# Fv variants against the PH domain of insulin receptor substrate 1

The starting design is an antibody Fv that sits across strands and loops of the PH domain of Xenopus tropicalis insulin receptor substrate 1. Every structure and binding effect described here is computed, not measured.

Target: DIKKCGYLRKQKSMRKRYFVLRCPGTRGPARLEYYENEKKFRVAEGSGGPRGVLNLEEAFGVNKRSDAKKRHLLVIYTRDGGLGVSADGEEEQDEWYQAILEVQA

Starting design: VH: QVQLVQSGAEVKKPGASVKVSCKASGYTFDDYSINWMRQAPGQGLEWMGWIYPDSGRTTYADKFQGRVTFTLDTSISTAYMELSRLRSDDTAVYYCARTLGDYVNPLAYWGQGTLVTVSS VL: DVVMTQSPLSLPVTLGQPASISCRSSQSLQGSPGFSALHWYLQKPGQSPQLLIYLVSIRASGVPDRFSGSGSGTDFTLKISRVEAEDVGVYYCMQGLQDPLTFGQGTKLEIK

Folding the sequences together gives this model.
């Protein structure tokens, strides 16, 4: 049910969060969860909830981007709000991008 | 419901400072930037900058750099804008607004506005 | 800074008739393929601005379908298919691509 997990930084705050990309299935839609850190994720895995959830079935766009202020952005657009995160490098950005596209397929 | 409630109107003399509050409710305060805008009477909207509550990071428009300060009291989900060395052309309605999301920055939720009048 | 230019600045319209507002940016607002960071707001008399349309064409929650947006790159258009009395106010486009966020001058829509 987990496609990919790891740390990314939220775009404007640059706050590091532990992101968990989940496949669609009986437990819910394709979704991107985030936790304050990996420890919080492991404690929450059976009973708690994430700090935030982005429903990827509501996303109408997922894009890679670079600009002068953010180096390796992933931007996910939804009607209720989008999410911008940055990876530490281009390879990690690509891996997250592809993983998100795969769970949406 | 997302709601932003601002402090009441202020009358100030030139050279003074003003501090406008913006109390947020209905969402996780830390997760979205608060943007500040102003609108002089009969004029358009002017962006002043933003603050991101979970990190305290700020950006100020160049025009206001050195005169404006954004601060927070996260215990009461409140953002503040302080503008110093006021001039008569700072007379305006000041707005706070929250974005829909982290990146794209449509300003989806606006406070009711705070009129600041600067007169001698 | 990205300069946003609206036209017309004043738009008198007969009730029930269509209206169209143009917004042009000094540089491309395309952040990723198929998406431009162009948003539209309405400020009704005595009120705060309210988001109407974001990302060029997506209507915000509660916005009637008589409002539509189109465009790409540097040229954008807001259309109202049939103007109603409640549509009176000042319309602003805004770019959300990069800081500083910048607004057009506003278009004042009035019933004539």
């Amino acid at each position: 049910d987990i496609k990919k997990c790891g740390y990314l930084r939220k775009q404007k705050s640059m706050r590091k969060r532990y992101f968990v990309l989940r496949c669609p299935g009986t437990r819910g839609p394709a979704r991107l969860e985030y936790y304050e850190n990996e420890k919080k994720f492991r404690v929450a895995e059976g009973s708690g909830g994430p700090r935030g959830v982005l429903n990827l079935e509501e996303a109408f766009g997922v894009n890679k981007r670079s600009d002068a202020k953010k180096r390796h952005l992933l931007v996910i657009y939804t009607r209720d709000g989008g999410l911008g995160v940055s990876a530490d490098g281009e390879e990690e950005q690509d891996e997250w991008y592809q993983a998100i596209l795969e769970v949406q397929a | 419901q997302v709601q932003l409630v601002q402090s009441g109107a202020e009358v100030k003399k030139p050279g003074a400072s003003v501090k406008v509050s913006c109390k947020a409710s209905g969402y996780t305060f830390d997760d979205y930037s608060i943007n500040w805008m102003r609108q002089a009477p009969g004029q358009g909207l002017e962006w002043m900058g933003w603050i991101y509550p979970d990190s305290g990071r700020t950006t100020y428009a160049d025009k206001f750099q050195g005169r404006v300060t954004f601060t927070l009291d996260t215990s009461i989900s409140t953002a503040y804008m302080e503008l110093s060395r006021l001039r008569s052309d700072d007379t305006a309605v000041y707005y706070c607004a929250r974005t829909l999301g982290d990146y794209v920055n449509p300003l989806a939720y606006w406070g009711q506005g705070t009129l600041v009048t600067v007169s001698s | 800074d990205v300069v946003m230019t609206q036209s017309p600045l004043s738009l008198p319209v007969t009730l029930g008739q269509p209206a169209s507002i143009s917004c042009r940016s000094s540089q491309s607002l395309q952040g990723s393929p198929g998406f431009s960071a162009l948003h539209w707001y309405l400020q009704k008399p005595g009120q705060s601005p309210q988001l109407l349309i974001y990302l060029v064409s997506i209507r915000a929650s509660g916005v009637p379908d008589r409002f539509s947006g189109s465009g790409s790159g540097t040229d954008f258009t807001l259309k109202i298919s049939r103007v109603e009395a409640e549509d009176v106010g000042v319309y602003y486009c805004m770019q959300g691509l990069q800081d500083p966020l910048t607004f057009g001058q506003g278009t004042k829509l009035e019933i004539k």

Numbering is sequential along each chain. Binder residues carry VH or VL, and residues without a prefix belong to the target.

CDR-H1 and CDR-H2 face a basic surface. VH D30 and VH D31 form salt bridges with R51, VH D54 pairs with R17, and VH W50, VH Y52, VH S55 and VH R57 gather around the loop at K12 and S13. CDR-H3 reaches V75, Y77 and the stretch from D80 to L83. VL covers the strand around F60 and extends to Y77 and R79. Each variant is built on and compared with the template, the best design so far, which is initially this Fv.

1. VH Y52N, in CDR-H2, is a poorer predicted binder. The tyrosine lies against K12 and S13, a surface that the smaller asparagine probably cannot cover. The variant has no reliable pose, so its contacts are unknown.

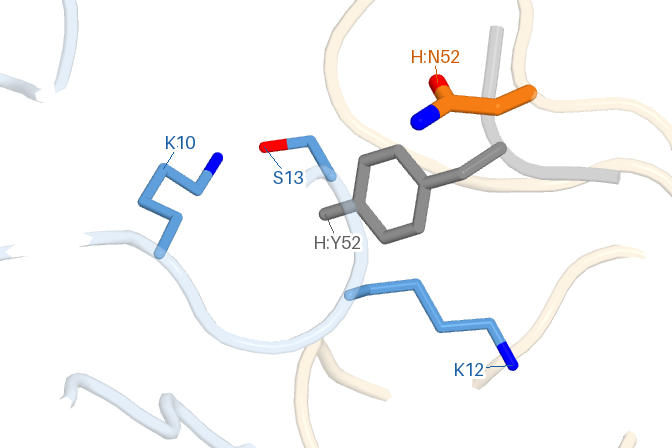
VH Y52N beside K10, K12 and S13, with the old side chain in gray, the new one in orange and target residues in blue. The close-ups each come from a single predicted structure, whose polar contacts are dashed; some don't hold up in repeat predictions, and the text doesn't count them.

2. VH Y103R, in CDR-H3, ranks lower. The tyrosine rests on Q11, V75 and Y77 and hydrogen bonds to R65. The variant cannot be placed with confidence, but a positive charge plausibly suits neither this partly nonpolar surface nor the nearby R65.

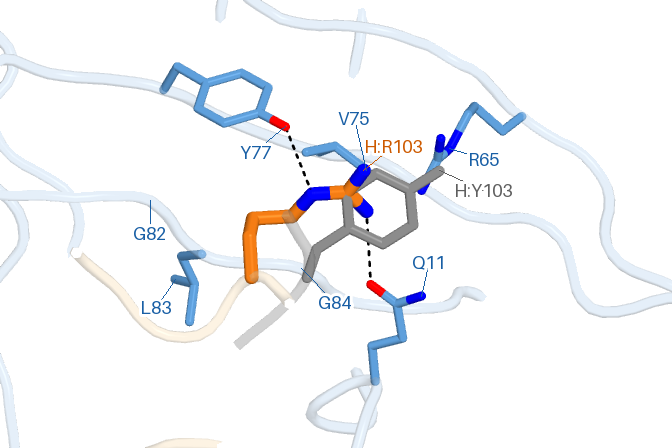
VH Y103R with Q11, R65, V75 and Y77.

3. VH D54L, in CDR-H2, is expected to reduce affinity. The aspartate hydrogen bonds to S13, lies against R15 and forms a salt bridge with R17. A leucine side chain can supply neither polar interaction, which is a likely cause, although the variant's pose is too uncertain to inspect.

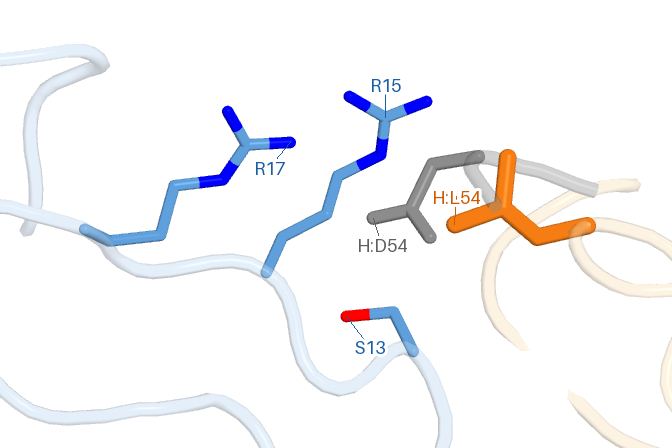
VH D54L near S13, R15 and R17.

4. VH D54E leaves predicted binding essentially unchanged. The longer glutamate only grazes S13 and gives up the contacts with R15 and R17, while VH D30 loses its salt bridge to R51. These losses do not explain the even result. Taken with the leucine variant, it suggests that negative charge near this basic patch matters more than exact pairing. The template keeps aspartate.

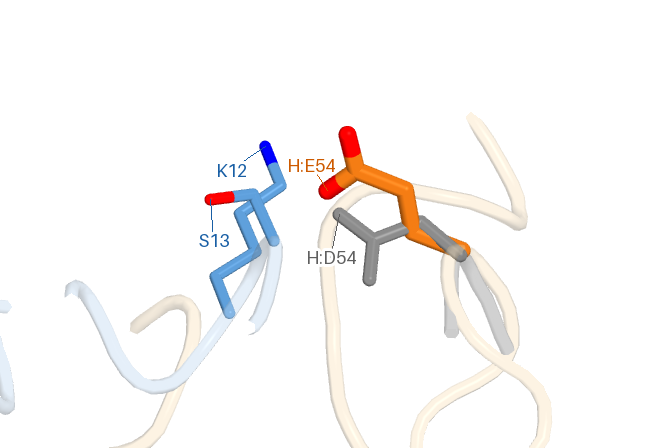
VH D54E with K12 and S13, the old binder overlaid on the new pose.

5. VH N105W, in CDR-H3, ranks about level with the template. The asparagine's hydrogen bond to K12 gives way to tryptophan packing against F60, Y77, G81 and G82. VH L100 gains a backbone hydrogen bond with G82, while VH D102 loses its bond to the Q11 backbone. Gains and losses may cancel, and the mutation is not kept.

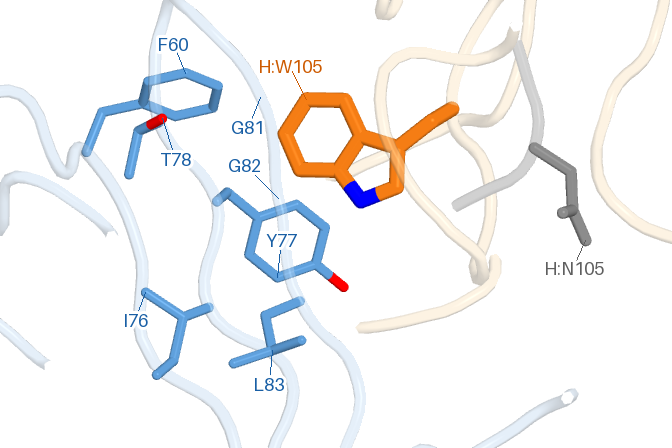
VH N105W alongside F60, Y77, G81 and G82.

6. With VH G101Q, also in CDR-H3, predicted binding is about the same. Glycine only brushes G81 and G82, whereas glutamine packs against both and against Y77. VH D102 gains a salt bridge with K12 but loses its bond to Q11. Extra contact here brings no evident benefit, and the starting design remains the template.

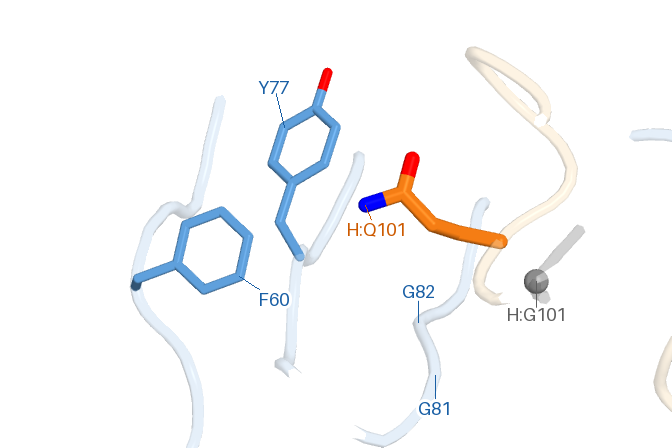
VH G101Q with Y77, G81 and G82.

7. VL G31V, in CDR-L1, improves the modelled interface. Glycine makes only glancing contact with R65, while valine settles against F60 and Y77. Covering these aromatic rings with a nonpolar side chain probably outweighs the hydrogen bonds lost elsewhere, including those from VH Y103 to R65 and VH N105 to K12. This variant becomes the template.

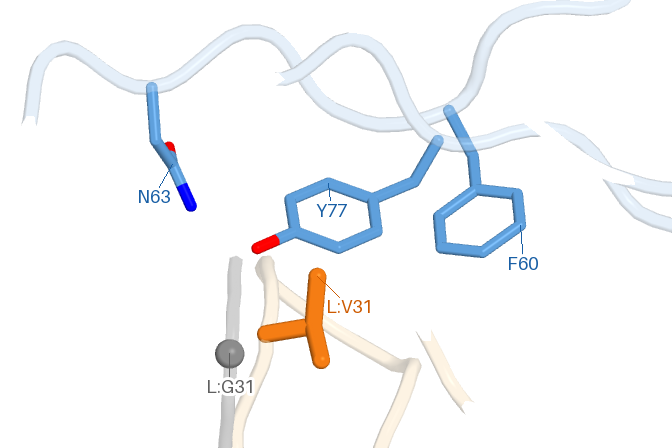
VL G31V near F60, N63 and Y77, the old binder overlaid on the new pose.

8. VL V31I + VL S32T makes no appreciable difference to predicted binding. Isoleucine keeps the packing on F60 and Y77 and adds a hydrogen bond from its backbone to N63. Threonine retains serine's bond to the F60 backbone but not its packing there. CDR-L1 appears to tolerate this slightly bulkier pair, which is not carried forward.

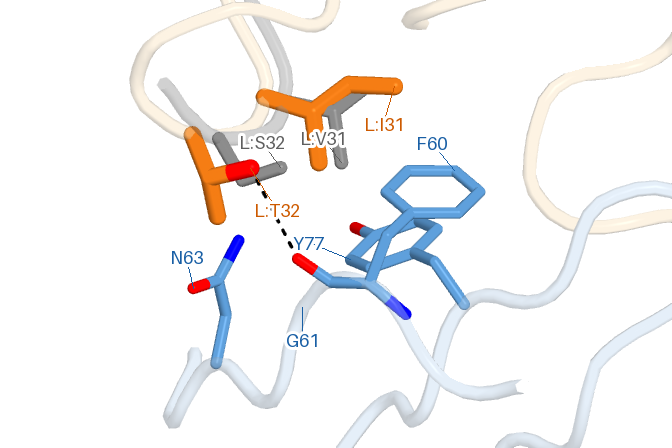
VL V31I + VL S32T with F60, G61, N63 and Y77.

9. VH S55R, in CDR-H2, reduces predicted binding. Serine fits against S13 and hydrogen bonds to its backbone. Arginine instead brings a positive charge close to R15, and the adjacent VH D54 loses its backbone hydrogen bond to R15 and its salt bridge with R17. Repulsion and bulk are both plausible causes.

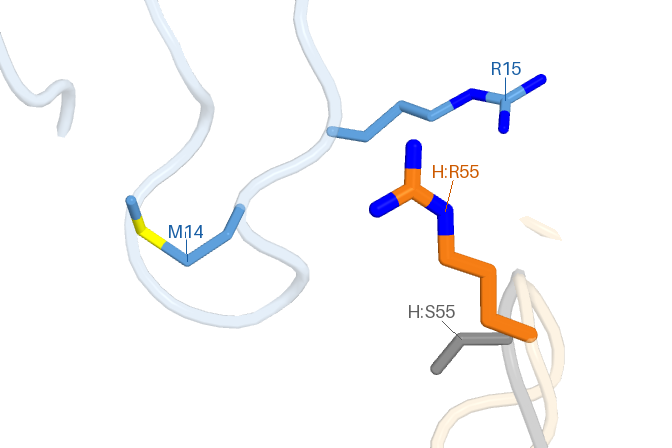
VH S55R beside M14 and R15, the old binder overlaid on the new pose.

10. VL F35H, in CDR-L1, ranks lower. Both rings pack against F60, but the smaller, more polar histidine is probably a poorer partner for that nonpolar side chain. More distant changes, including the loss of a salt bridge between VH D54 and R15, may contribute.

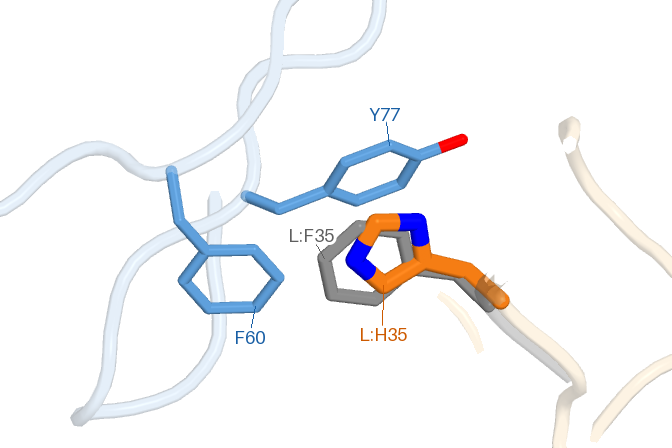
VL F35H with F60 and Y77, the old binder overlaid on the new pose.

11. VH Y103V + VL Y54K is a far better predicted binder. In CDR-H3, the tyrosine spreads from Q11 and K12 across V75 and Y77 to G84. Valine keeps a compact footprint on V75, Y77, G81 and G82, and its backbone hydrogen bonds to that of G81. VH D102 gains a similar bond with G82, and VH S33 bonds to K12. In the VL framework, lysine replaces a tyrosine that scarcely reaches R79 in the template, and it bonds to the R79 backbone and forms a salt bridge with D80. Closer backbone pairing and the new charge pair could both help, but neither mutation is tested alone. Both enter the template.

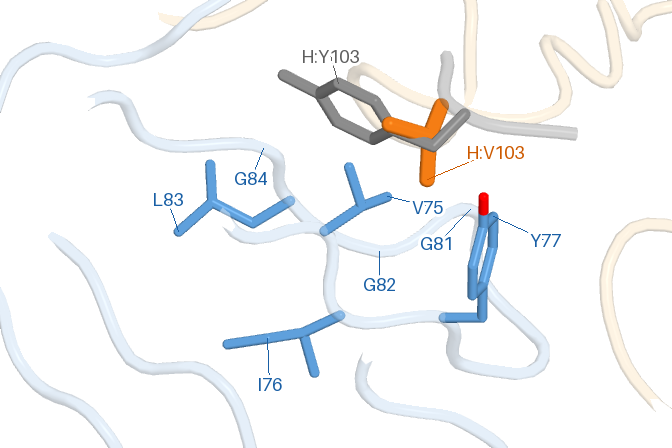
VH Y103V with V75, Y77, G81 and G82.

12. With VL L55A, in CDR-L2, the modelled interface deteriorates sharply. Leucine lies against F60 and R79, whereas alanine makes no lasting contact with the target. The hydrogen bonds from VH S33 to K12 and VH D102 to G82 also disappear, suggesting that the leucine's bulk helps seat the whole Fv.

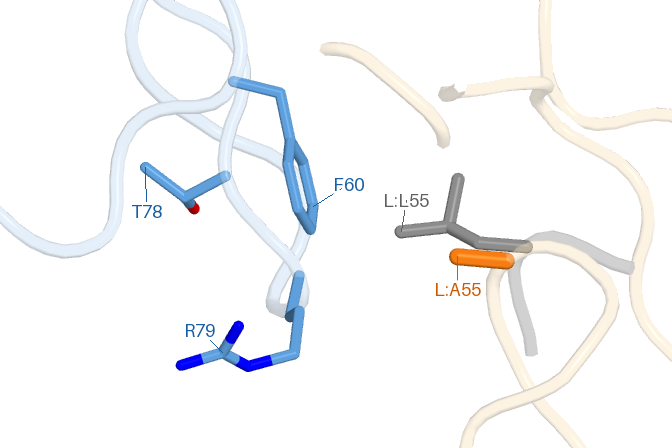
VL L55A near F60, T78 and R79.

13. VH D54M + VH V103Y is expected to reduce affinity greatly. Methionine touches S13 and R15 but lacks the aspartate's hydrogen bonds and its salt bridges with K10 and R17. The restored tyrosine bonds to Q11 and packs broadly, yet loses the backbone pairing with G81. The result fits a preference for an acid at VH 54 and a compact residue at VH 103, though their shares cannot be separated.

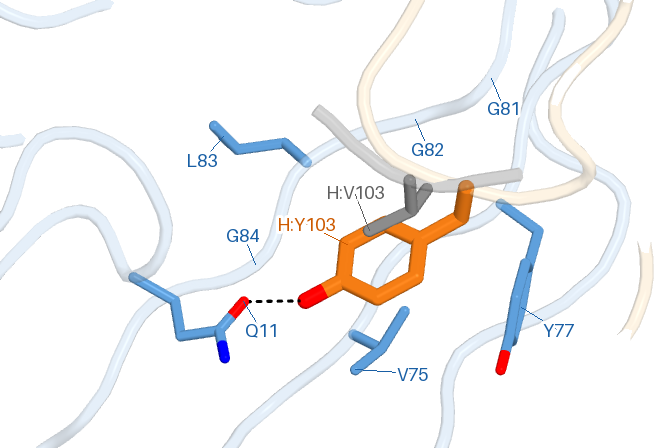
VH V103Y with Q11, V75, Y77 and G81 to G84.

14. VH R57Y + VH V103A is a poorer predicted binder. In CDR-H2, arginine hydrogen bonds to the backbone of Q11 and K12 and runs along K12, S13 and M14, while tyrosine meets only M14. Alanine preserves the backbone bond with G81 but no longer reaches V75. Either loss could account for the decline.

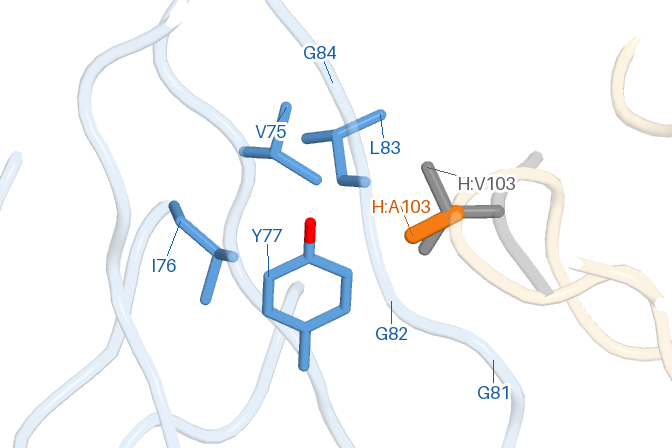
VH V103A beside V75, Y77, G81 and G82.

15. VH W50E, in CDR-H2, ranks lower. Tryptophan packs against K12, and glutamate replaces that packing with a salt bridge. Meanwhile VH S33 and VH D102 lose contacts with the same lysine. A broad ring against the lysine's hydrocarbon stem seems worth more here than a charge pair, perhaps because a carboxylate is costly to take out of water.

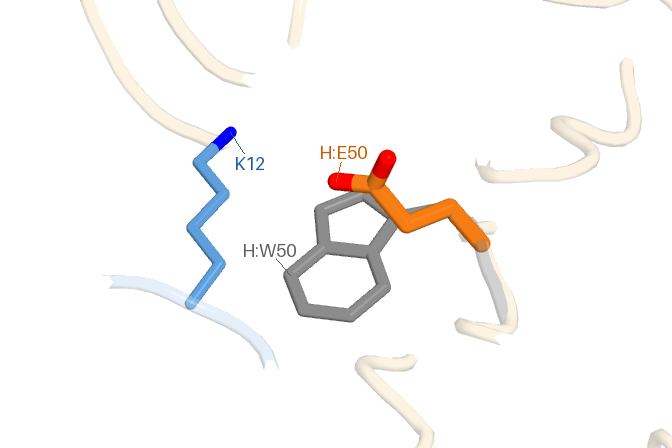
VH W50E next to K12.

16. VH D31N, in CDR-H1, is expected to enhance affinity. In the template, aspartate forms a salt bridge with R51. Asparagine instead hydrogen bonds to the R51 backbone and both bonds to and packs against Y34. Its amide can donate as well as accept hydrogen bonds, which may suit this spot while VH D30 still supplies a charge partner for R51. The mutation joins the template.

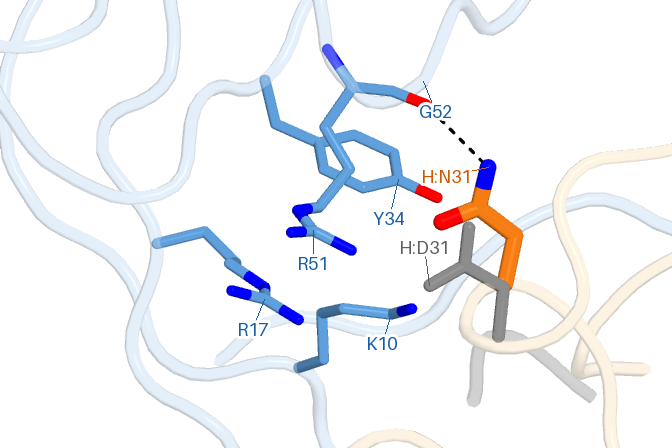
VH D31N with Y34, R51 and G52.

17. VH R57Y, on its own, reduces predicted binding. Tyrosine only skims K12 and S13, giving up the arginine's bonds to the Q11 and K12 backbone and its packing along the loop. A long, flexible hydrogen bond donor appears to fit better than a rigid ring. This mutation may thus explain the decline in variant 14, leaving the effect of VH V103A unresolved.

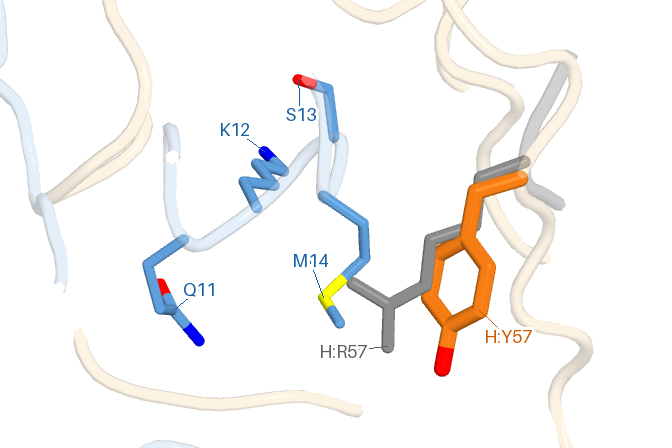
VH R57Y alongside Q11, K12, S13 and M14.

18. With VH W50M, the modelled interface deteriorates. Methionine does not hold the tryptophan's contact with K12, VH S33 loses its bond to that lysine, and VH N31 loses its contacts with Y34. Together with the glutamate variant, this suggests that the size and shape of the ring matter, since neither charge nor a flexible nonpolar chain replaces it.

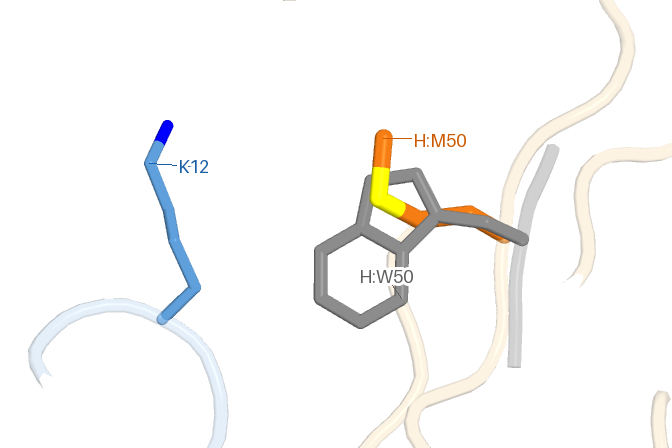
VH W50M next to K12.

The best design of the series is variant 16, which carries VH D31N + VH Y103V + VL G31V + VL Y54K. It ranks far higher than the starting design, and its interface is predicted with confidence.

Final design: VH: QVQLVQSGAEVKKPGASVKVSCKASGYTFDNYSINWMRQAPGQGLEWMGWIYPDSGRTTYADKFQGRVTFTLDTSISTAYMELSRLRSDDTAVYYCARTLGDVVNPLAYWGQGTLVTVSS VL: DVVMTQSPLSLPVTLGQPASISCRSSQSLQVSPGFSALHWYLQKPGQSPQLLIKLVSIRASGVPDRFSGSGSGTDFTLKISRVEAEDVGVYYCMQGLQDPLTFGQGTKLEIK

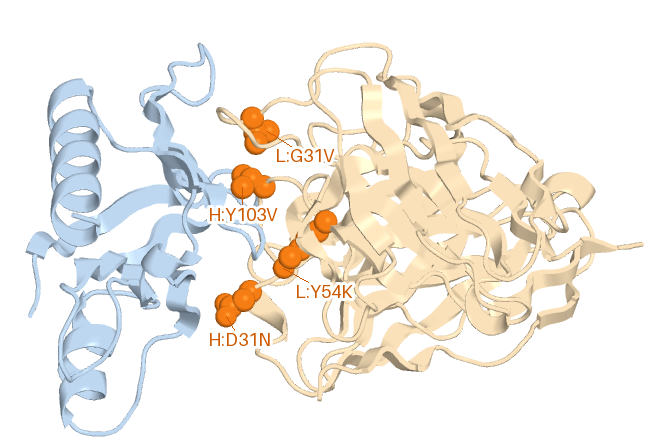
The whole final complex, with the target in pale blue, the binder in pale orange and the side chains that differ from the start as orange spheres.

Along the basic stretch from K10 to R17, the predictions favor aromatic packing from VH W50 and VH Y52, an acid at VH 54, a small polar residue at VH 55, and arginine at VH 57 to bond with the loop backbone. At Y34 and R51, they favor a neutral amide at VH 31 beside the acidic VH D30.

Around F60 and Y77, they favor nonpolar cover: a branched side chain at VL 31, phenylalanine at VL 35 and especially leucine at VL 55. The loop from R79 to G82 is best matched by valine at VH 103, with CDR-H3 pairing backbone to backbone, and lysine at VL 54 opposite D80, although these are supported only as a pair.

The changes to avoid, by these predictions, are arginine at VH 55 or VH 103, a nonpolar residue in place of the acid at VH 54, tyrosine at VH 57, and smaller or more polar replacements for the large side chains that cover K12 and F60.